Biochemist: The target is a histidine kinase from bacteria, perhaps only one domain of it; such enzymes help bacteria sense and respond to their surroundings. Its sequence is: MKRDTVNLSGIAASILNDLKQLQPQRSVATHIALDISANGDPNLLRIALENLLRNAWKFTAKHAAPTIEFGTLHEGDKPVYFVSDNGAGFDMTYAGKLFGAFQRMHKPQEFEGTGIGLAIVHRIIQRHGGRIWAEAEPERGATFFFTLT
The binder is an 82-residue minibinder, and the parent sequence at the outset is: MSKKERKKKILKAYKELKKEVKKLIKKAKKEPGKAEFYKLYIYLIILMFVDFVDEISNDDFAKKMAEEAYDLLDEVIKIFRQ

Predicted structure:
Amino acid sequence: MKRDTVNLSGIAASILNDLKQLQPQRSVATHIALDISANGDPNLLRIALENLLRNAWKFTAKHAAPTIEFGTLHEGDKPVYFVSDNGAGFDMTYAGKLFGAFQRMHKPQEFEGTGIGLAIVHRIIQRHGGRIWAEAEPERGATFFFTLT
Amino acid sequence: MSKKERKKKILKAYKELKKEVKKLIKKAKKEPGKAEFYKLYIYLIILMFVDFVDEISNDDFAKKMAEEAYDLLDEVIKIFRQ
């Protein structure tokens, strides 16, 4: 795994622009915080953001006024990155199933009932020494938080 | 487990990974409506291999094999962006 300074804001903007080009009839309000960088593998971090932003795009499809946000919080000196949407959300009782099952998956057939994209994100974050978690409520949207250290 | 046994397991797993990746790329070409699924599936099995290698060993051979897997991932990224 290569480590470099990665422009996460630039990557997020590129991914959201690509999604808009594929579905130009959708009007999604996108908010990308400026100048977010991280130390990590540029290809792996792009794959992780693609999967998180595609989920946000997909799960806001039925919302009358869809919004997607990419940003950061600071817990002391440690940045916490997030992708947030106001879409369908999910019941948090499934959160343990989503993230716990990723660590025990040994065969691709074991991904029934979970998004393959979240399994990929979890492994990428783990390889960066970070953690990923979510806050969601049905019909209120979801926010995925992650660290890279 | 001995260093020799770890090396043999890693090599066997890598050979199987390459074979499966080739097969999945062919499936993606035959089924363009499912190309996104096959792409993500290939990414996942490559990352699972890297995790397997990291669990079993941390010697120079294991680091080389993990790098080979990342090179394979980069090739797959290029294939699906074309």
């Amino acid at each position: 795994m290569k480590r470099d300074t990665v422009n996460l804001s630039g990557i997020a903007a590129s991914i959201l622009n690509d999604l808009k080009q594929l579905q130009p009839q959708r009007s999604v309000a996108t908010h990308i915080a400026l100048d977010i960088s991280a130390n990590g593998d540029p290809n792996l971090l792009r794959i992780a953001l693609e999967n998180l932003l595609r989920n946000a795009w997909k799960f806001t499809a039925k919302h009358a006024a869809p919004t997607i946000e990419f940003g950061t919080l600071h817990e002391g000196d440690k940045p916490v990155y997030f992708v947030s949407d106001n879409g369908a959300g999910f019941d948090m009782t499934y959160a343990g199933k989503l993230f716990g099952a990723f660590q025990r998956m040994h065969k691709p057939q074991e991904f029934e009932g979970t998004g393959i994209g979240l399994a990929i994100v979890h492994r990428i974050i783990q390889r960066h020494g970070g953690r990923i978690w979510a806050e969601a409520e049905p019909e209120r949207g979801a926010t995925f938080f992650f660290t890279l250290t | 487990m001995s260093k020799k046994e770890r090396k043999k397991k890693i090599l066997k797993a890598y050979k199987e990974l390459k074979k499966e990746v080739k097969k999945l790329i062919k499936k993606a070409k035959k089924e363009p409506g499912k190309a996104e699924f096959y792409k993500l599936y290939i990414y996942l099995i490559i990352l699972m291999f890297v995790d397997f290698v990291d669990e079993i060993s941390n010697d120079d051979f294991a680091k080389k094999m993990a790098e080979e897997a990342y090179d394979l991932l980069d090739e797959v990224i290029k294939i699906f962006r074309q």
Where on the target does it sit?

Structural biologist: Mostly against two helices. One offers the target's N43, L44, I47, E50, N51 and R54; the other offers I116, A119, I120, R123, I124 and R127. Loop residues M1, D41, A101, F102 and T114 lie at the edges. So the site is a greasy strip bordered by arginines. The binder's helix 2 supplies L40, L44 and L47 to the strip, while its D51 forms salt bridges with R123 and R127. Its helix 3 adds Y70, L73, D74 and I77. The structures and the outcomes alike come from computation, scored at the interface; no experiment stands behind them.

Biochemist: The first trial is Y41→M, on helix 2. Does this variant bind the target more tightly or more loosely than the parent sequence?

Structural biologist: More tightly, by a large predicted margin. Y41 lies against the target's P108 and I116, and M41 keeps both contacts. The likely gain is a flexible, greasy side chain on a greasy patch, with no hydroxyl to accommodate. M41 joins the parent sequence.

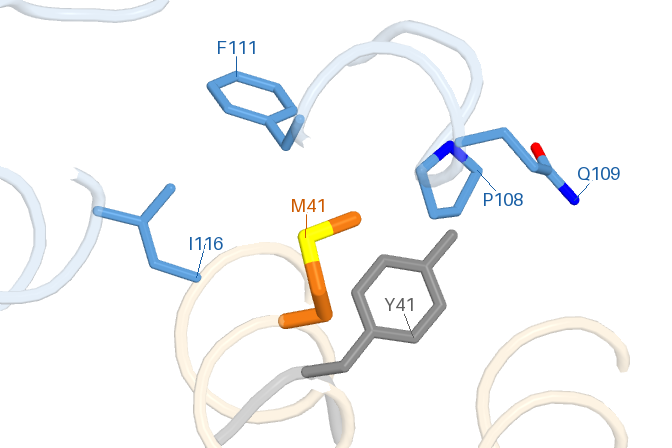
Y41→M, with the old side chain in gray, the new one in orange and the target's residues, including P108 and I116, in blue. Each close-up shows one of several predicted models, with close polar atoms joined by dashes; the text goes by what most predictions agree on, which may be fewer bonds.

Biochemist: Next, F49→Y on helix 2. In which direction does it shift affinity?

Structural biologist: Downward, and strongly, by prediction. F49 only grazes the target's M105. Y49 rests on F102 instead, but the whole binder is modelled in a different pose, so that new contact comes at the expense of the old arrangement. The contacts don't show why one hydroxyl does this. F49 stays.

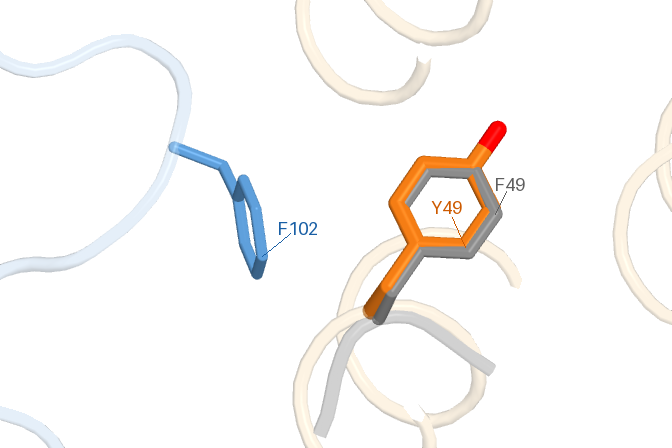
F49→Y beside the target's F102, with the old binder laid onto the new pose.

Biochemist: V50→L, also on helix 2: tighter, looser or the same?

Structural biologist: Tighter, according to the prediction, by a clear margin. V50 lies along the target's R127, and so does L50; nearby, the binder's L47 also picks up I120. The larger side chain probably covers more of the arginine's carbon chain. L50 is carried forward.

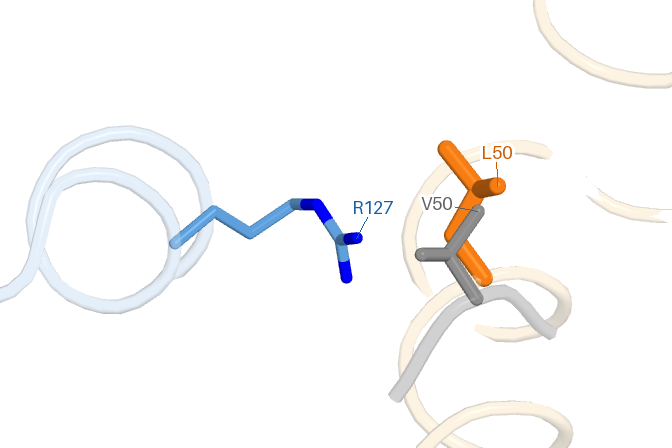
V50→L at the target's R127.

Biochemist: Now a triple mutation, L40→Q/F49→V/Y70→H. Does the binder attach better than before?

Structural biologist: No, it is predicted to attach far less well. Q40 still covers I116 and I120 and gains an H-bond to the target's N51. Position 49 has no lasting contact either way. Y70, on helix 3, packs against M1 and L44 and H-bonds to R127; H70 merely brushes M1, D41 and L44. That loss may matter most, but the trial can't separate the three. All are dropped.

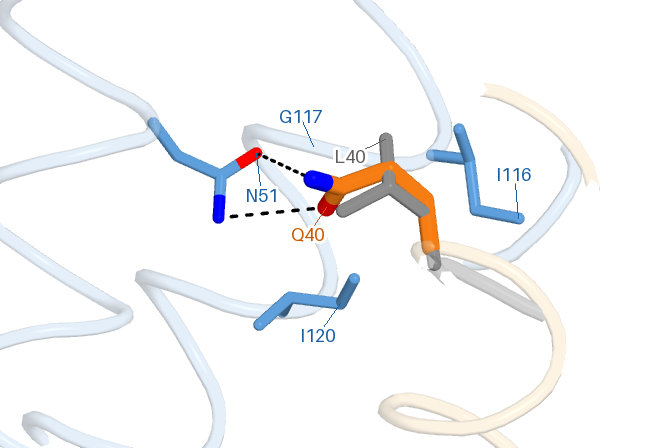
L40→Q near the target's N51, I116 and I120.

Biochemist: I77→L, on helix 3. Does binding get better or worse?

Structural biologist: Much worse, most likely. I77 packs against the target's N43, whereas L77 has no lasting contact, and the modelled pose changes. Leucine is as greasy as isoleucine, so the fault is presumably one of shape rather than polarity. I77 stays.

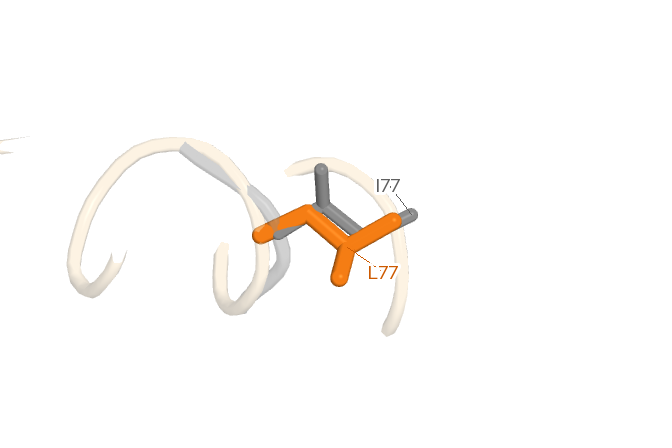
I77→L, with the old binder laid onto the new pose and no target residue close enough to draw.

Biochemist: L40→Q by itself: tighter or looser than the parent sequence?

Structural biologist: Looser, by prediction, though not drastically. Q40 again keeps I116 and I120 and H-bonds to N51. The new bond apparently doesn't repay the cost of placing a polar side chain against two isoleucines. L40 stays.

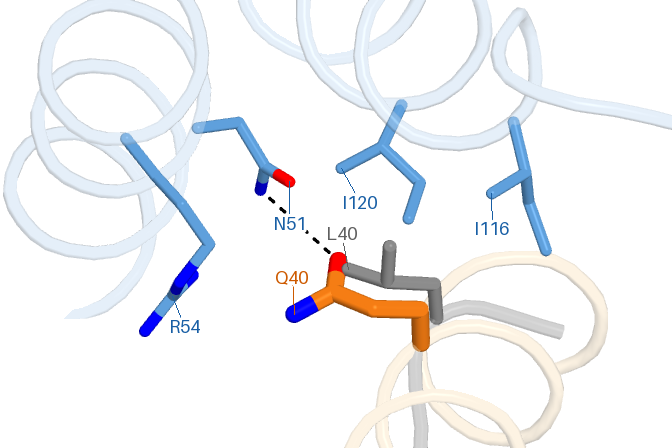
L40→Q among the target's N51, R54, I116 and I120.

Biochemist: M48→V/F49→S/D54→Y, all on helix 2. Which way does affinity move?

Structural biologist: Sharply downward, as modelled. M48 reaches the target's M105, H106 and R123; the shorter V48 keeps only R123. D54 has a salt bridge with R127, which Y54 replaces with plain packing. S49, like F49, has no steady contact. L50 and Y70 also let go of R127, and L73 loses I47. Giving up a negative charge beside an arginine is a plausible cost, but the shares can't be divided. The parent sequence is unchanged.

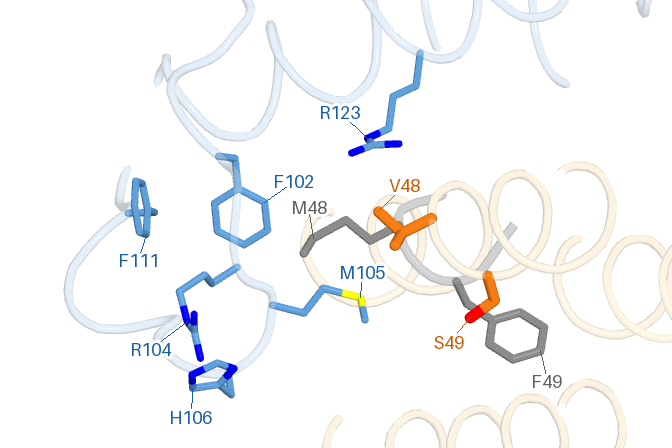
M48→V and F49→S near target residues including M105, H106 and R123.

Biochemist: Y43→I, on helix 2: a verdict?

Structural biologist: The same, within what the prediction can tell. Both side chains pack on the target's I47 and I120, so a greasy surface seems to be what counts here, aromatic or not. I77 does lose its contact with N43. With no gain, Y43 is kept.

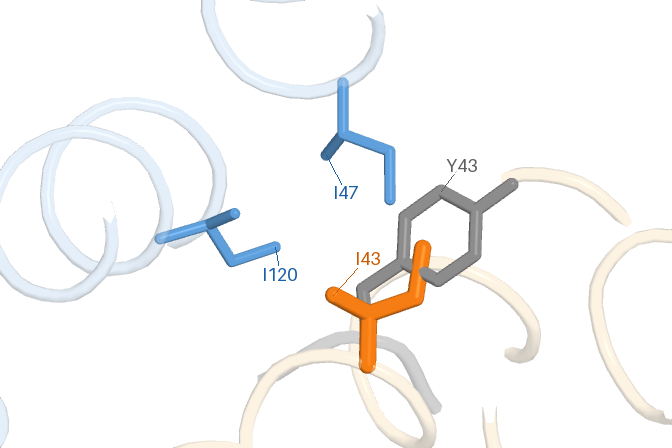
Y43→I against the target's I47 and I120.

Biochemist: And I77→H? Does the binder attach better?

Structural biologist: No, much less well, the model suggests. I77's packing on N43 gives way to packing and an H-bond with the target's R46, and L50 loses R127. Histidine may also carry some positive charge, which would be unwelcome beside an arginine. I77 stays.

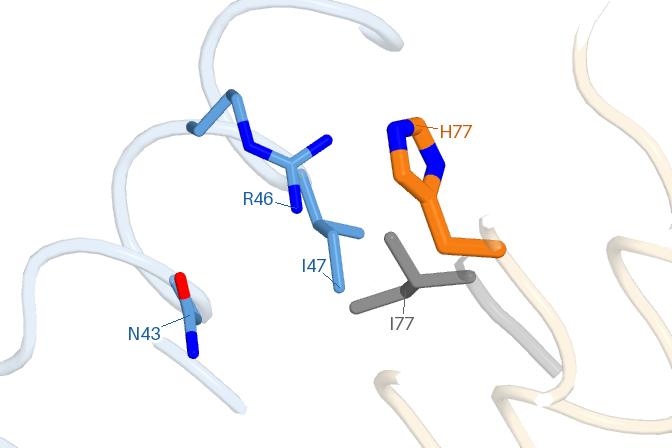
I77→H near the target's N43, R46 and I47.

Biochemist: L44→I/F49→L/L50→I, on helix 2: better or worse?

Structural biologist: Far worse, most likely. I44 keeps F111 and I120 but swaps I116 for A119. I50 scarcely meets R127, where L50 packs well. L49 touches nothing steadily, as with F49. L47 loses I120 and R123, while E36 gains packing on R54 and I77 gains I47. Branched side chains probably fit this helix's contacts less well, though no single mutation can be blamed. None is kept.

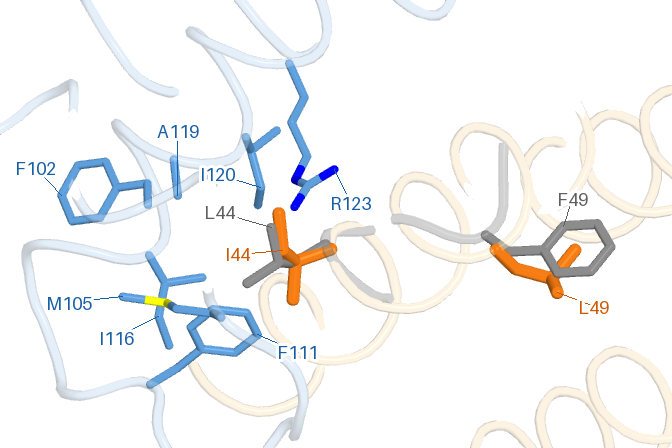
L44→I and F49→L near target residues including F111, I116, A119 and I120.

Biochemist: I45→T/L50→F/Y70→A: tighter or looser than the parent sequence?

Structural biologist: Much looser, by prediction. I45 packs on the target's P108, but T45 only skims F102, I116 and I120. F50 loses R127, and A70 loses M1, L44 and the H-bond to R127. The pose shifts too. Alanine is simply too small to replace tyrosine's contacts, though its share of the damage is unknown. The parent sequence stands.

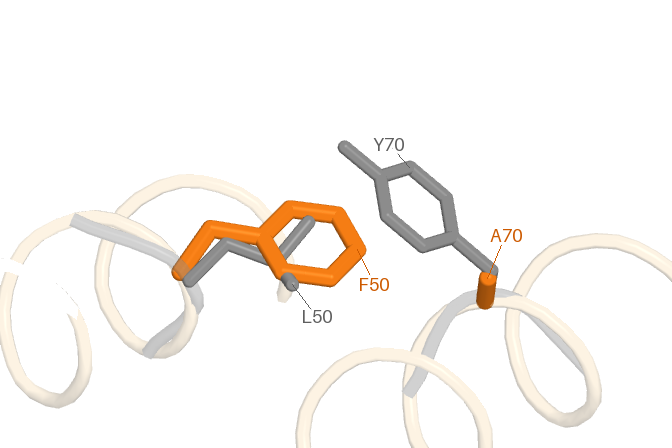
L50→F and Y70→A, with the old binder laid onto the new pose and no target residue close enough to draw.

Biochemist: F37→N/I45→K/L47→A, on helix 2. Which direction?

Structural biologist: Strongly downward, in the model. L47 fills the space over the target's I120, R123 and I124; A47 reaches none of them, as expected of so short a side chain. K45 still packs on P108, and position 37 only grazes G113 before and after. D51 also loses its salt bridge with R127. The blame can't be assigned to one mutation, and all three are dropped.

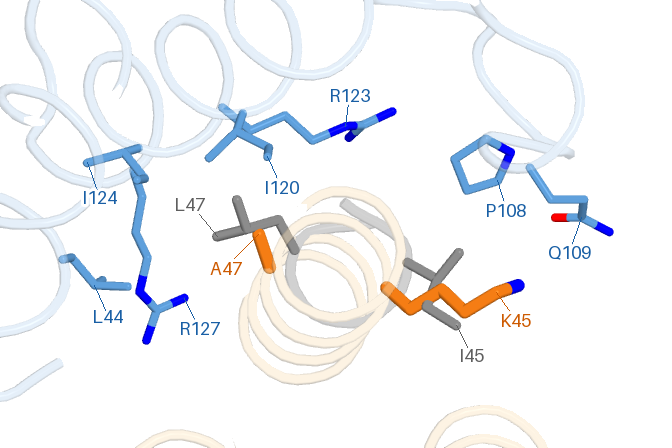
I45→K and L47→A near target residues including P108, I120, R123 and I124.

Biochemist: F52→Y, on helix 2: tighter, looser or the same?

Structural biologist: Looser, and by a wide predicted margin. Neither F52 nor Y52 has a steady contact with the target, so the interface doesn't explain it. One possibility is that F52 supports the binder's own core, where a hydroxyl would be unwelcome. F52 stays.

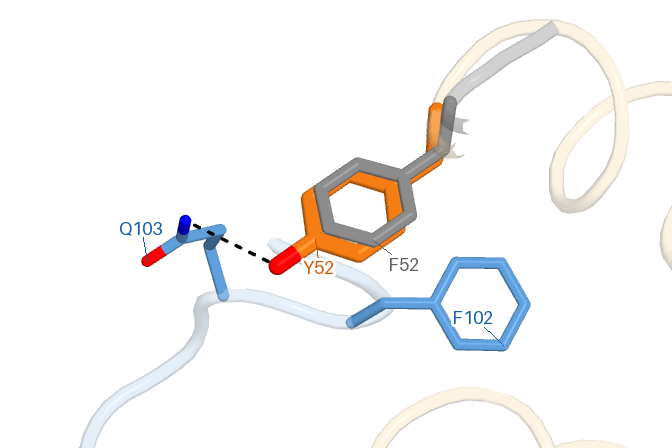
F52→Y near the target's F102 and Q103, with the old binder laid onto the new pose.

Biochemist: L40→H/F49→W/Y70→L. Does it attach better than before?

Structural biologist: No, far less well, by prediction. H40 keeps I116 and I120 and H-bonds to N51, much as Q40 does. W49 finds no steady contact. L70 barely meets M1 and L44 and can't H-bond to R127, since its side chain is purely greasy. I77 gains I47, without rescuing the design. The mutations can't be ranked, and the parent sequence remains.

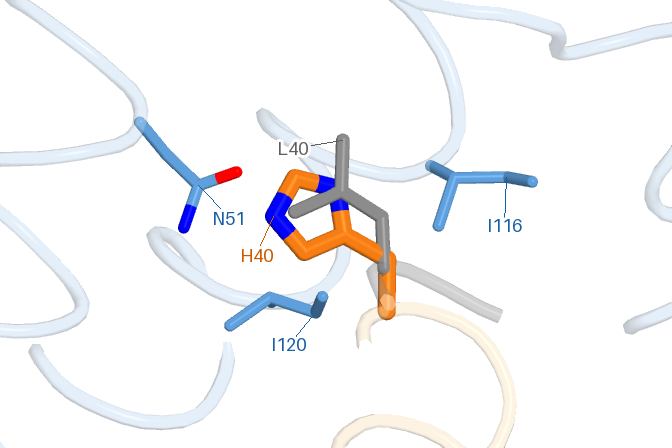
L40→H near the target's N51, I116 and I120.

Biochemist: I77→V: does binding improve or worsen?

Structural biologist: It worsens greatly, most likely. V77 loses N43 and only brushes the target's I47, while the neighboring L73 loses I47 altogether. Valine is one carbon shorter than isoleucine, which may leave this edge poorly filled. I77 stays.

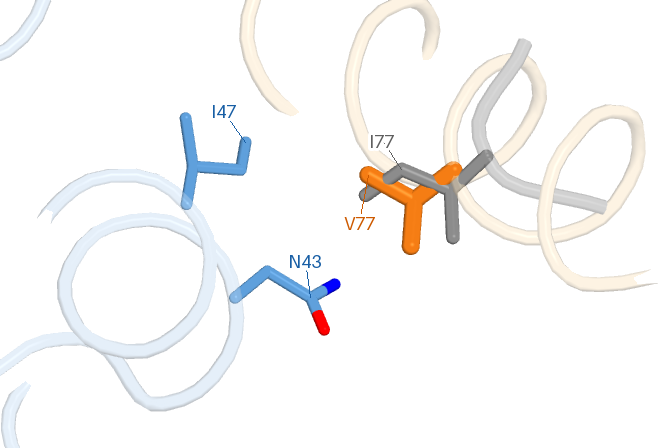
I77→V near the target's N43 and I47.

Biochemist: L40→N/M41→Y/L50→I, on helix 2: more tightly or more loosely bound?

Structural biologist: Far more loosely, as predicted. N40 H-bonds to N51 but loses I116. Y41 H-bonds to the backbone of H106 and packs on P108 and F111, also without I116. I50 hardly touches R127, and L47 loses I120 and R123. Gains elsewhere, including a salt bridge from K39 to the target's E50, don't compensate. Less greasy cover is the probable theme, with no one mutation singled out. The parent sequence holds.

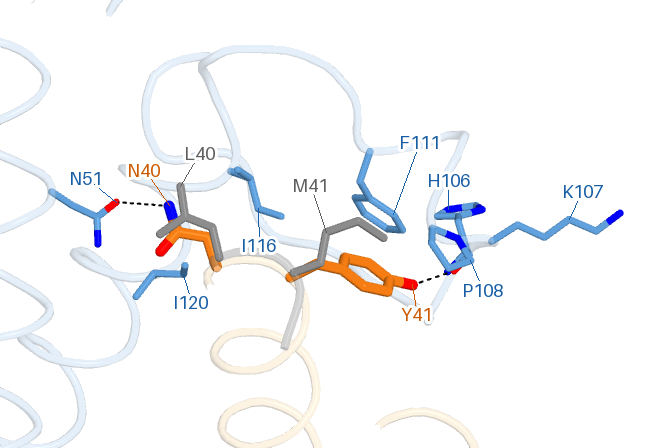
L40→N and M41→Y near target residues including N51, H106, P108 and I116.

Biochemist: L40→G. Which way does affinity go?

Structural biologist: Downward, by a moderate predicted step. L40 covers I116 and I120; G40, with no side chain, just brushes the target's I47, and the pose differs. Glycine also tends to loosen helices, which may contribute. L40 stays.

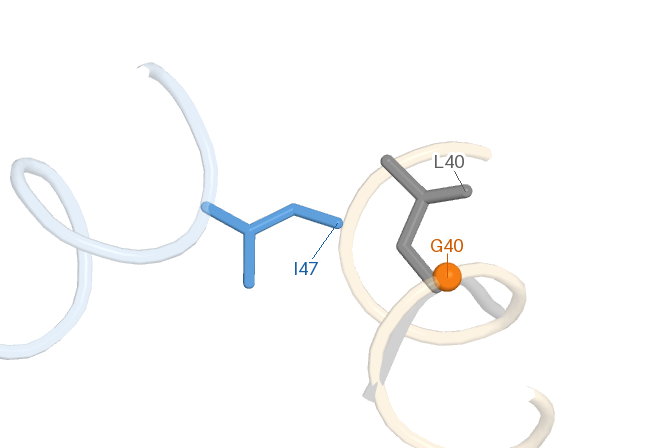
L40→G near the target's I47, with the old binder laid onto the new pose.

Biochemist: E36→W/L40→Q/I77→L, spanning helices 2 and 3: what verdict?

Structural biologist: Tighter, by a clear predicted margin. E36's salt bridge with the target's R54 becomes packing by W36 on that arginine. Q40 keeps I116 and I120 and adds the H-bond to N51. L77 packs on N43 here, unlike in its solo trial. Since Q40 and L77 each score worse alone, the set seems to work together; a broad aromatic face on R54 may help, but W36 is never tested alone. All three are carried forward.

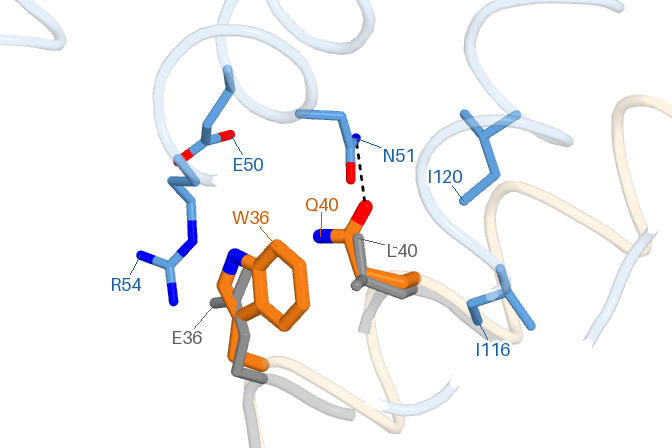
E36→W and L40→Q near the target's E50, N51, R54, I116 and I120.

Biochemist: Which sequence is the overall best, then?

Structural biologist: This last one, which combines E36→W, L40→Q, Y41→M, V50→L and I77→L. It is predicted to bind far better than the starting design, though whether it truly binds is unknown.
The final sequence is: MSKKERKKKILKAYKELKKEVKKLIKKAKKEPGKAWFYKQMIYLIILMFLDFVDEISNDDFAKKMAEEAYDLLDEVLKIFRQ

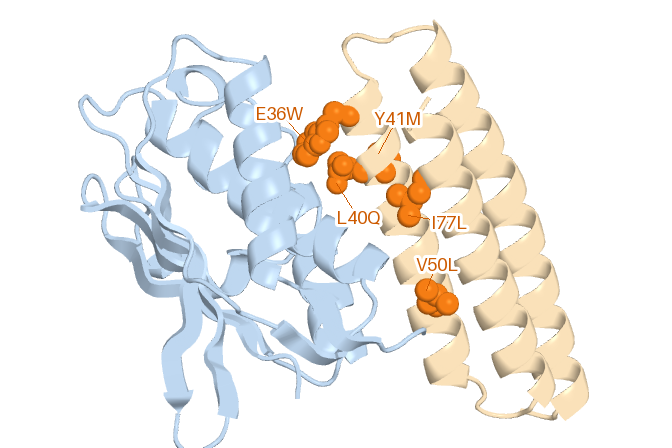
The whole final complex, with the target in pale blue, the binder in pale orange and the side chains that differ from the start as orange spheres.

Biochemist: What does this target want from a binder?

Structural biologist: The predictions favor a greasy helix 2 along I116, I120 and I124. Leucines at 44 and 47 serve there, and methionine at 41 beats tyrosine. Position 43 accepts tyrosine or isoleucine. At 50, leucine beats valine along R127; isoleucine and phenylalanine appear only in losing combinations.

Around the arginines, they favor acids at 51 and 54, facing R123 and R127, and tyrosine at 70, which packs on M1 and H-bonds to R127. Replacements at 54 and 70 fail only in company, so that advice is tentative.

Positions 36, 40 and 77 depend on one another. Tryptophan, glutamine and leucine succeed there as a set, yet glutamine at 40 or leucine at 77 alone does worse. Valine or histidine at 77, and glycine at 40, are also best avoided.

Finally, leave F49 and F52 alone. They hardly touch the target, yet adding just a hydroxyl to either is predicted to be very costly. A residue's value isn't always visible in its contacts.